Designing a minibinder against a bacterial RiboL-PSP-HEPN domain-containing protein

Target sequence: MDIDKIIENRKARESRNNRPFATFMEMYLATEKAQREVAELRASTETQETILKSHVINIVTAVEVYYRDILDAIFKMCAPSSFENKLKKLHDKSYKIDELVAMYAKGIHPLELIASNHSFQNTNNIDKVFTIVTEKPFLKQVRNMKWRIADKPESESEVTHEDITALQDLFEYRHTLIHNPNQSLKAPIKDIEKQINSALGVVMASDLILSQYVNDNIEPEPEKE

Starting binder: GQDEILRRAAEKARKQRTAEDLRAVVLELFRELAEEAKARGEKAVVLESSDPELQEFLEAAGHIEFDIKELYQAWEGISKILDEYGLPFELQ

Predicted starting complex, target first:
């Protein structure tokens, strides 16, 4: 149990105002705006590629943070009966009394152990966790979702298998960029931008599903009698 | 103090007939020890007693393992007992 990491994750989550999708969209739009502005200034190809590699790292990180934050939101907002029988599947670890006492003395909630131990660094991890939460194959649910940008009916899209593969490719690409940051861009700028748009689509569809799940399982106010 | 909490838990444990009920007694012990440590502002609780009989109980209890669901349910029970605390939101 890494107490300092759990406290660090709590502080970071609190700074994001506990709004997982809104926070993801703010990060996405800020980095997308930066990419557009660099292109509009007609910066060199080398500059545009450098910014795009940074965009990949930022977006993949934002995806991980989104899924961790929405899991925390589920634990905070949903009735305990909706998740307590799933906890062992989500976190198959046992604790001895000295660990429990140390955790309690430090004010660490048991549910924080679960959220801090999931990295969400690949699509299989996302699928496993949220299949347990929703009790349905999660990425199959994502593939059945249609979504659109508000006020743009022509933007209606459906998440495809290729979109999910693109997100997995971005997770792998981020890993290579961290270990070899000076590498050439793996594909043309347009192709990487398309993969980033696929990641946005997957997160948007996920949020429609998981927000509906929260709404269906929200903890009711205690009855007075 | 801590020895009084341990004595009550040891007495309850001797009355239990199932491993599940024994784990419930040990989780209650955990809750009481943690509340004592919080009340004193301590950063950790060293699980030990100068009474040899209580030390044997503590060592036996120290080998019992609790899954995350049992831990969560103990925390939920604390909230119900304290009535006006949202325990996960009110602990320092």

Every target–binder structure here is a computed model, and every binding outcome is a prediction, not a measurement.

1. Problem: The starting binder is the first template, the running best that mutations are made on and compared with. Its helix 4 residue Glu76 has no stable target contact. What does p.Glu76Leu do? Solution: It ranks worse, and the complex cannot be modelled reliably. The contacts do not explain why.

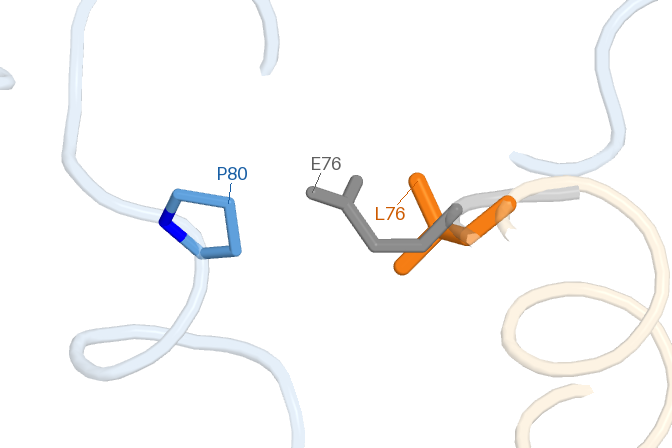
The p.Glu76Leu site near target Pro80, with the old side chain gray, the new one orange and the target blue. These views use one predicted model apiece and draw its polar contacts as dashes; the description keeps to bonds found in a majority of the models.

2. Problem: Binder Leu71, in helix 4, rests against target Leu100, Met103 and Pro110. How does p.Leu71Asp fare? Solution: It is predicted to impair binding severely. No reliable binding arrangement emerges, probably because burying a charge in this nonpolar patch is costly.

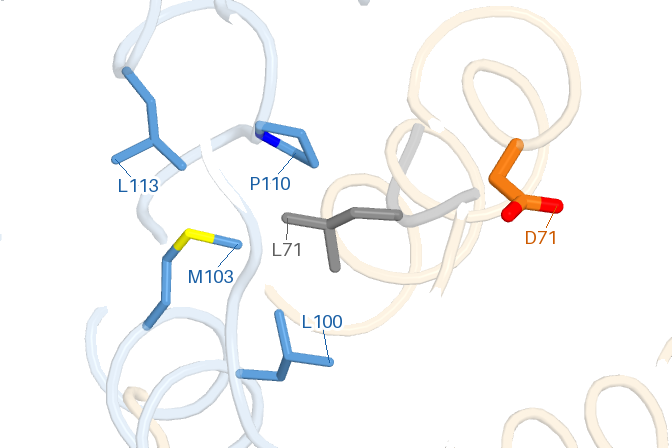
The p.Leu71Asp variant overlaid on the template complex, with target Leu100, Met103, Pro110 and Leu113.

3. Problem: Binder Lys80, in helix 4, makes no lasting contact with the target. What follows from p.Lys80Glu? Solution: The design ranks far better and becomes the template. Glu80 also lacks a target partner, but binder Ile68 gains target Lys88 and binder Leu82 gains target His109. The charge reversal may act indirectly, through overall electrostatics or helix placement.

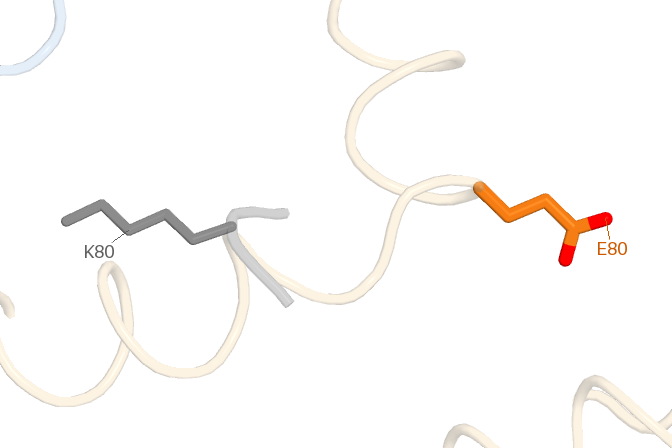
The p.Lys80Glu site, with the earlier binder overlaid on the new complex and no target residue nearby.

4. Problem: Binder Leu71 now touches target Tyr95, Leu100, Met103 and Pro110. What is expected of p.Leu71Arg? Solution: It is strongly disfavored by the calculation. Arginine reaches the same residues, but the binder shifts. Since both charges fare badly here, the patch seems to require a nonpolar side chain.

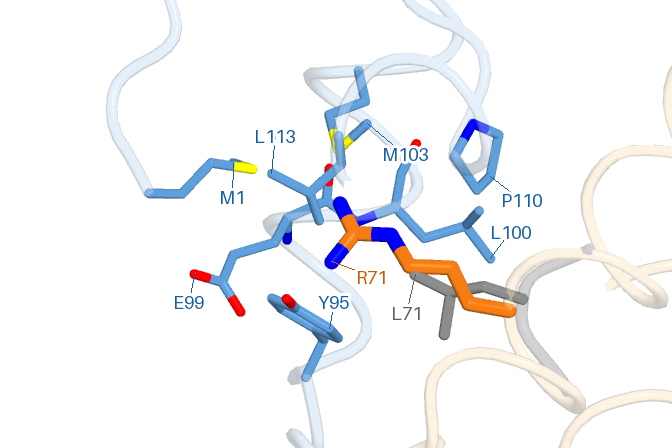
The p.Leu71Arg site among target residues including Tyr95, Leu100, Met103 and Pro110.

5. Problem: Binder Tyr72, in helix 4, contacts target Pro80, Phe83, Glu84, Leu87, His109 and Leu111. The binder's own Leu87, in a loop, meets target Glu14. How does p.Tyr72Phe + p.Leu87Trp rank? Solution: It ranks about level, so the template stays. Phe72 keeps the same partners, suggesting that the hydroxyl is dispensable, and Trp87 lies against target Arg13.

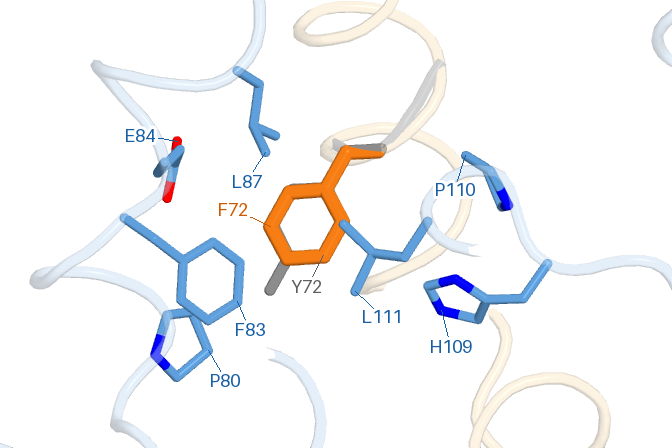
The p.Tyr72Phe site, with target residues including Phe83, Glu84, His109 and Leu111.

6. Problem: Binder Tyr72 covers the patch around target Leu111, while binder Leu91, in strand 2, touches target Pro20, Met77 and Val214. What does p.Tyr72Asp + p.Leu91Arg do? Solution: The pair is predicted to be neutral and is not kept. The binder moves, Asp72 retains only target Leu111, and Arg91 forms a salt bridge with target Asp98. Gains may offset losses, but neither mutation is tested alone.

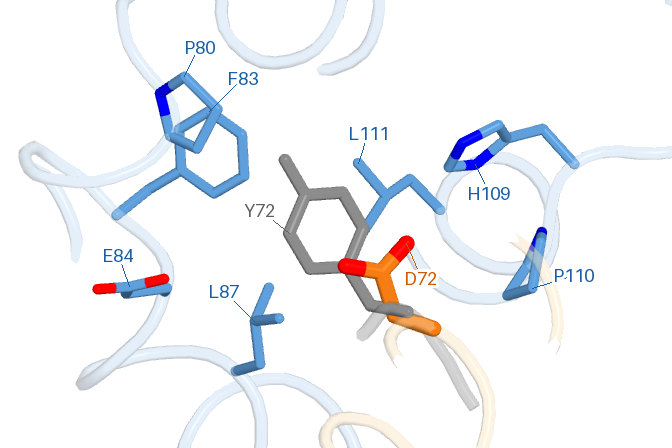
The p.Tyr72Asp site, with target residues including Glu84, Leu87, His109 and Leu111.

7. Problem: Binder Ala34, in helix 2, sits against target Tyr104 and makes a backbone hydrogen bond to it. What about p.Ala34Leu? Solution: It is predicted to be deleterious. The binder shifts and Leu34 has no consistent target contact, perhaps because the larger side chain cannot fit where alanine does.

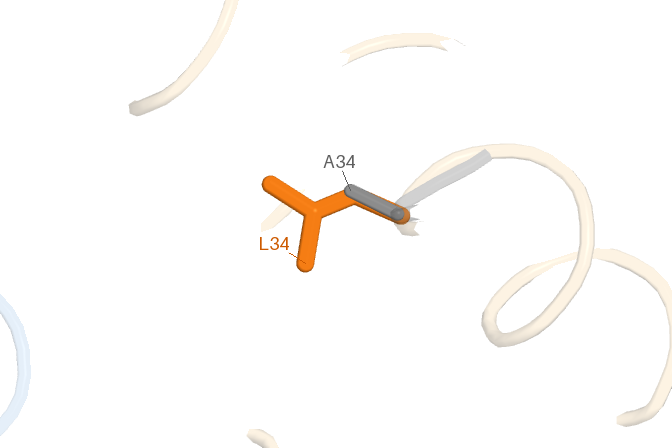
The p.Ala34Leu site, with the earlier binder overlaid on the new complex and no target residue in range.

8. Problem: Binder Ile68, in helix 4, nestles among target Leu87, Lys88, His91, Pro110, Leu113 and Ile114, beside the patch under binder Tyr72. How does p.Ile68Val + p.Tyr72Asp fare? Solution: Predicted binding is essentially unchanged, and the template stays. Val68 keeps only target His91 and Ile114, and Asp72 hydrogen-bonds to target His109. A shift brings binder Val26 and Leu58 onto target Ile97, possibly compensating.

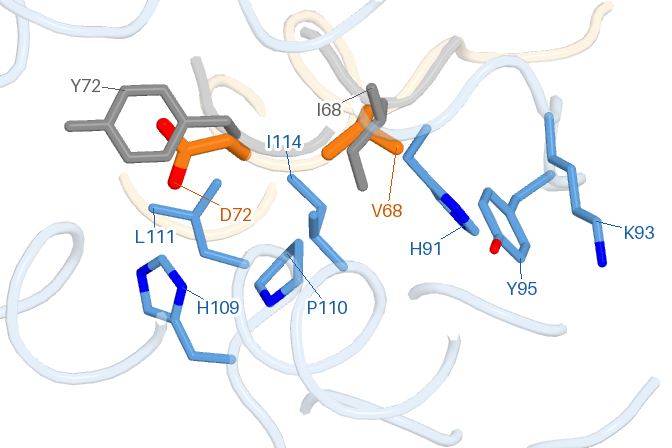
The p.Ile68Val + p.Tyr72Asp sites, with target residues including His91, His109 and Ile114.

9. Problem: Binder Ile68 occupies that same pocket, which includes target Pro110 and Leu113. What does p.Ile68Lys do? Solution: It is predicted to impair binding. In a shifted complex, Lys68 touches target Leu87, Tyr95 and Ile114 and hydrogen-bonds to His91, but loses Lys88, Pro110 and Leu113. A charged tip probably suits this largely hydrophobic pocket poorly.

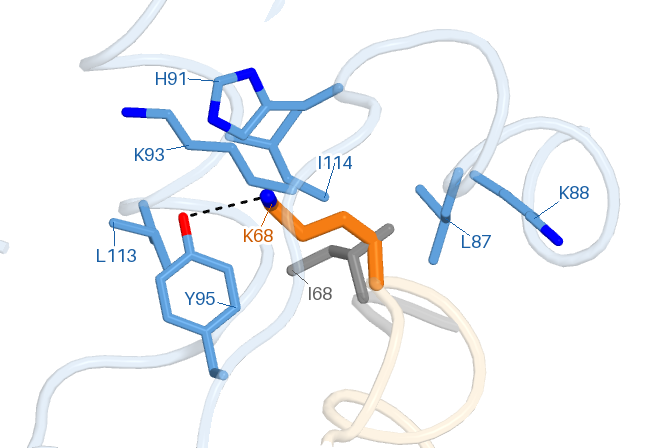
The p.Ile68Lys site, with target residues including Leu87, His91, Tyr95 and Ile114.

10. Problem: Binder Ala34 meets target Tyr104, and binder Ile68 sits by target His91 and Ile114. How does p.Ala34His + p.Ile68Tyr rank? Solution: It ranks far worse, and the binder cannot be placed with confidence. Both side chains grow, so crowding is plausible, but either could be responsible.

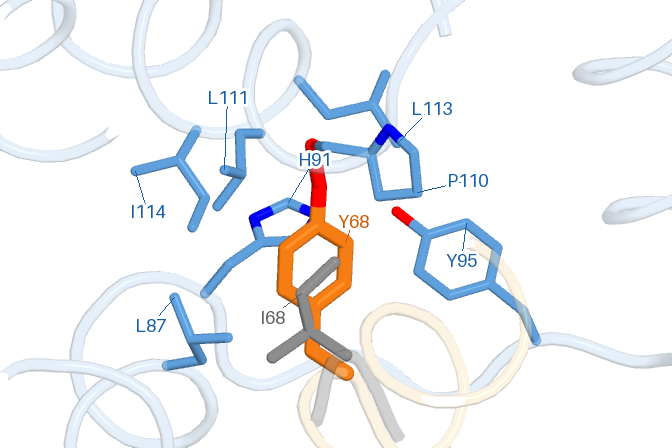
The p.Ile68Tyr site, with target residues including Leu87, His91, Pro110 and Ile114.

11. Problem: Binder Phe30, in helix 2, lies against target Leu100, Val101 and Tyr104, and binder Leu87 touches target Glu14. What follows from p.Phe30Tyr + p.Leu87Met? Solution: The pair is predicted to be strongly deleterious. Tyr30 contacts target Ile97 and Val101, while Met87 finds no stable partner. A hydroxyl may be unwelcome on this nonpolar surface, though the two effects cannot be separated.

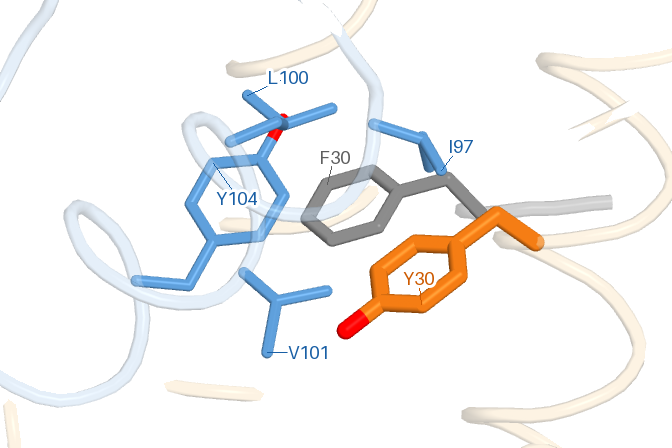
The p.Phe30Tyr site, with target Ile97, Leu100, Val101 and Tyr104.

12. Problem: With binder Phe30 and Ile68 making those same contacts, what does p.Phe30Trp + p.Ile68Val do? Solution: The calculation strongly disfavors it. Trp30 keeps phenylalanine's partners, but the binder moves and Val68 loses target Lys88, Pro110 and Leu113 while gaining Tyr95. Valine is tolerated in design 8, which casts suspicion on tryptophan's bulk, although the accompanying mutation differs there.

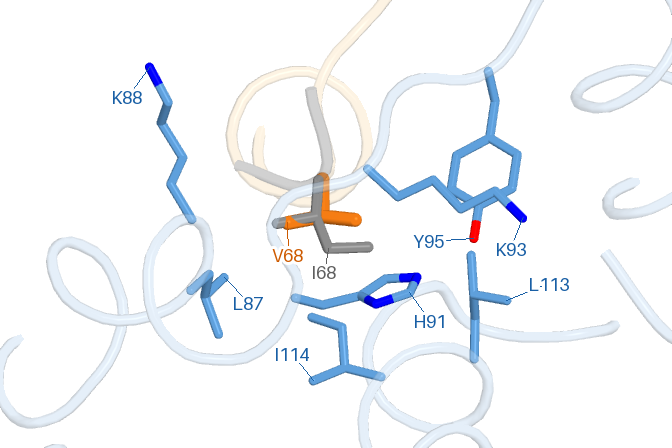
The p.Ile68Val site, with target residues including Leu87, His91, Tyr95 and Ile114.

13. Problem: Binder Tyr85, in helix 4, hydrogen-bonds to target Asp72 and touches target Leu111 and Glu112. How does p.Tyr85Arg fare? Solution: It is predicted to be neutral and is not kept. Arg85 only grazes target Glu14, Lys76 and Glu112, suggesting that the tyrosine's contacts contribute little.

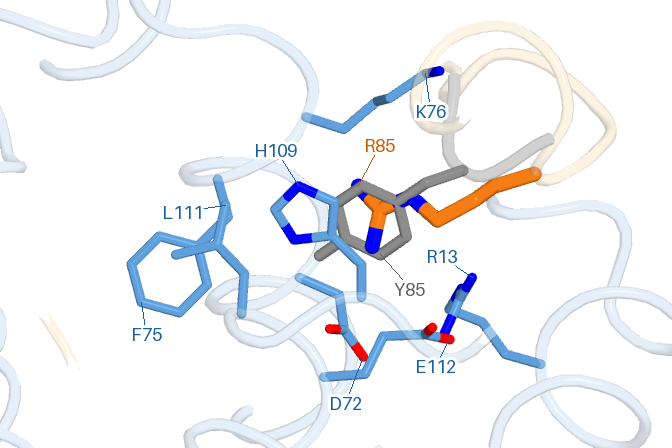
The p.Tyr85Arg site, with target residues including Asp72, Lys76, Leu111 and Glu112.

14. Problem: Binder Val46, in strand 1, has no persistent target contact. Binder Lys69, in helix 4, touches target Glu84 and Lys88 and hydrogen-bonds to Asn85. What about p.Val46Thr + p.Lys69Leu? Solution: The design is predicted to improve binding and becomes the template. Thr46 remains without a target partner, and Leu69 keeps the packing but not the hydrogen bond. The binder resettles: its Val26, Phe57 and Leu58 gain target Ile97, while its Phe30 leaves target Leu100, Val101 and Tyr104. Removing a positive charge beside target Lys88 may help, but neither mutation can be credited alone.

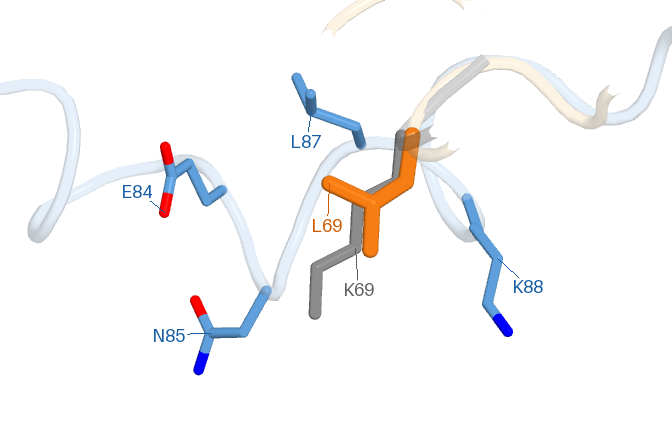
The p.Lys69Leu site, with target Glu84, Asn85, Leu87 and Lys88.

15. Problem: Binder Tyr72 now contacts target Glu84, Leu87, His109 and Leu111. What does p.Tyr72Val do? Solution: It ranks about the same, and the template stays. Val72 touches target His109, Pro110 and Leu111, so an aromatic ring appears unnecessary here.

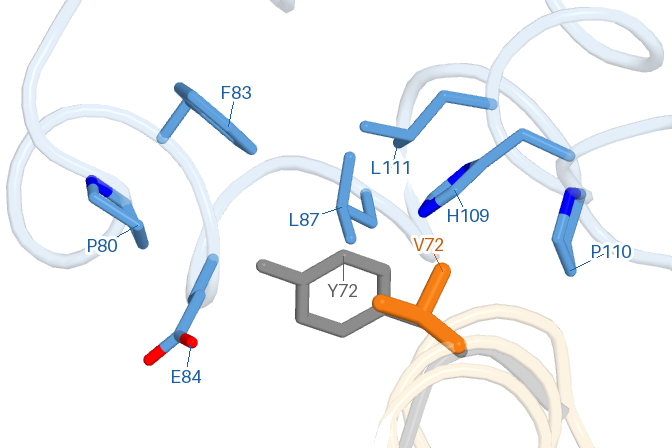
The p.Tyr72Val site, with target residues including His109, Pro110 and Leu111.

16. Problem: Binder Gln73, in helix 4, has no regular target partner. What is expected of p.Gln73Ser? Solution: It is predicted to be neutral and is not kept. Ser73 does not engage the target either, which probably explains the indifference.

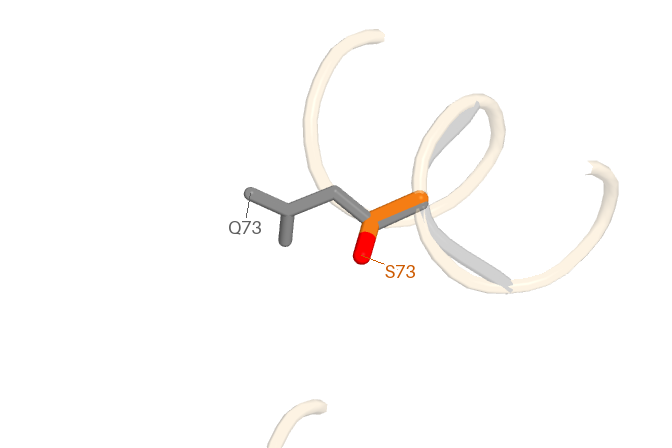
The p.Gln73Ser site, with no target residue close enough to show.

17. Problem: Binder Ser79, in helix 4, touches target Tyr104. How does p.Ser79Arg rank? Solution: It is roughly level with the template, which is retained. Arg79 meets the same tyrosine, and its extra length and charge apparently add little.

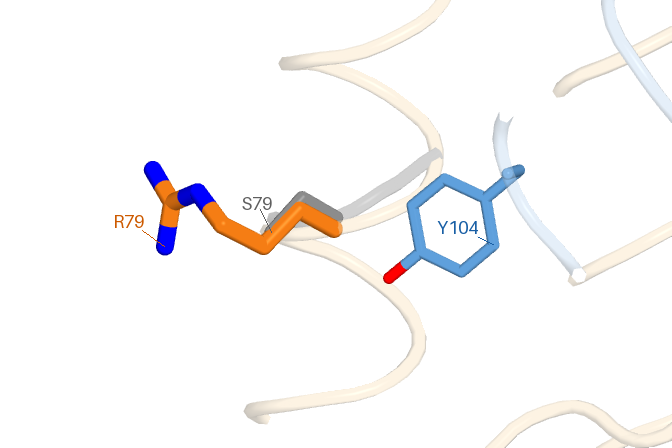
The p.Ser79Arg site beside target Tyr104.

The best overall is design 14, which carries p.Val46Thr + p.Lys69Leu + p.Lys80Glu. It ranks far better than the starting binder, and its interface is modelled with confidence.

Final binder: GQDEILRRAAEKARKQRTAEDLRAVVLELFRELAEEAKARGEKAVTLESSDPELQEFLEAAGHIEFDILELYQAWEGISEILDEYGLPFELQ

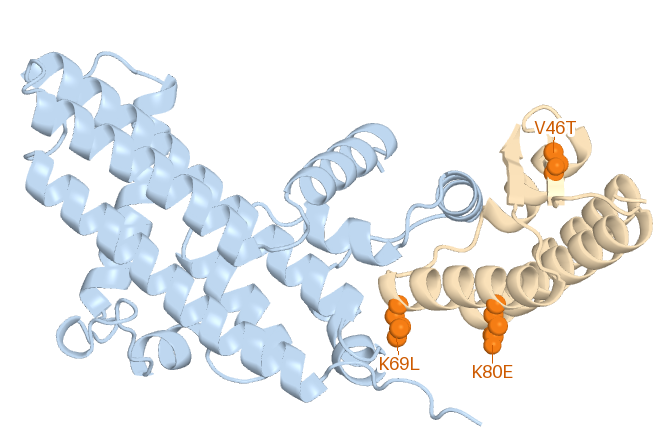
The final complex, with the target pale blue, the binder pale orange and side chains that differ from the start as orange spheres.

The predictions favor a binder that lays a largely nonpolar helix 4 face on this target. Binder position 68 suits a branched aliphatic residue, against target Leu87, His91 and Ile114, and position 71 suits leucine, against target Leu100, Met103 and Pro110. Binder Trp75 spans target Leu100, Tyr104 and Ile108 to Pro110, while binder Val26, Phe57, Leu58 and Ala61 surround target Ile97. In the binder's loop, Phe66 pairs its backbone with target Tyr95, and Asp67 forms a salt bridge with target Lys88. These further contacts appear in the model but are not tested by mutation.

The calculation also favors glutamate at binder position 80, despite its lack of direct contact, and Thr46 together with Leu69. Binder positions 72, 73, 79 and 85 tolerate the substitutions tried. The predictions argue against charge at binder position 71, lysine at 68, and leucine at 34 or 76. They also disfavor the designs with larger rings at 30 or tyrosine at 68, though that evidence comes only from paired mutations.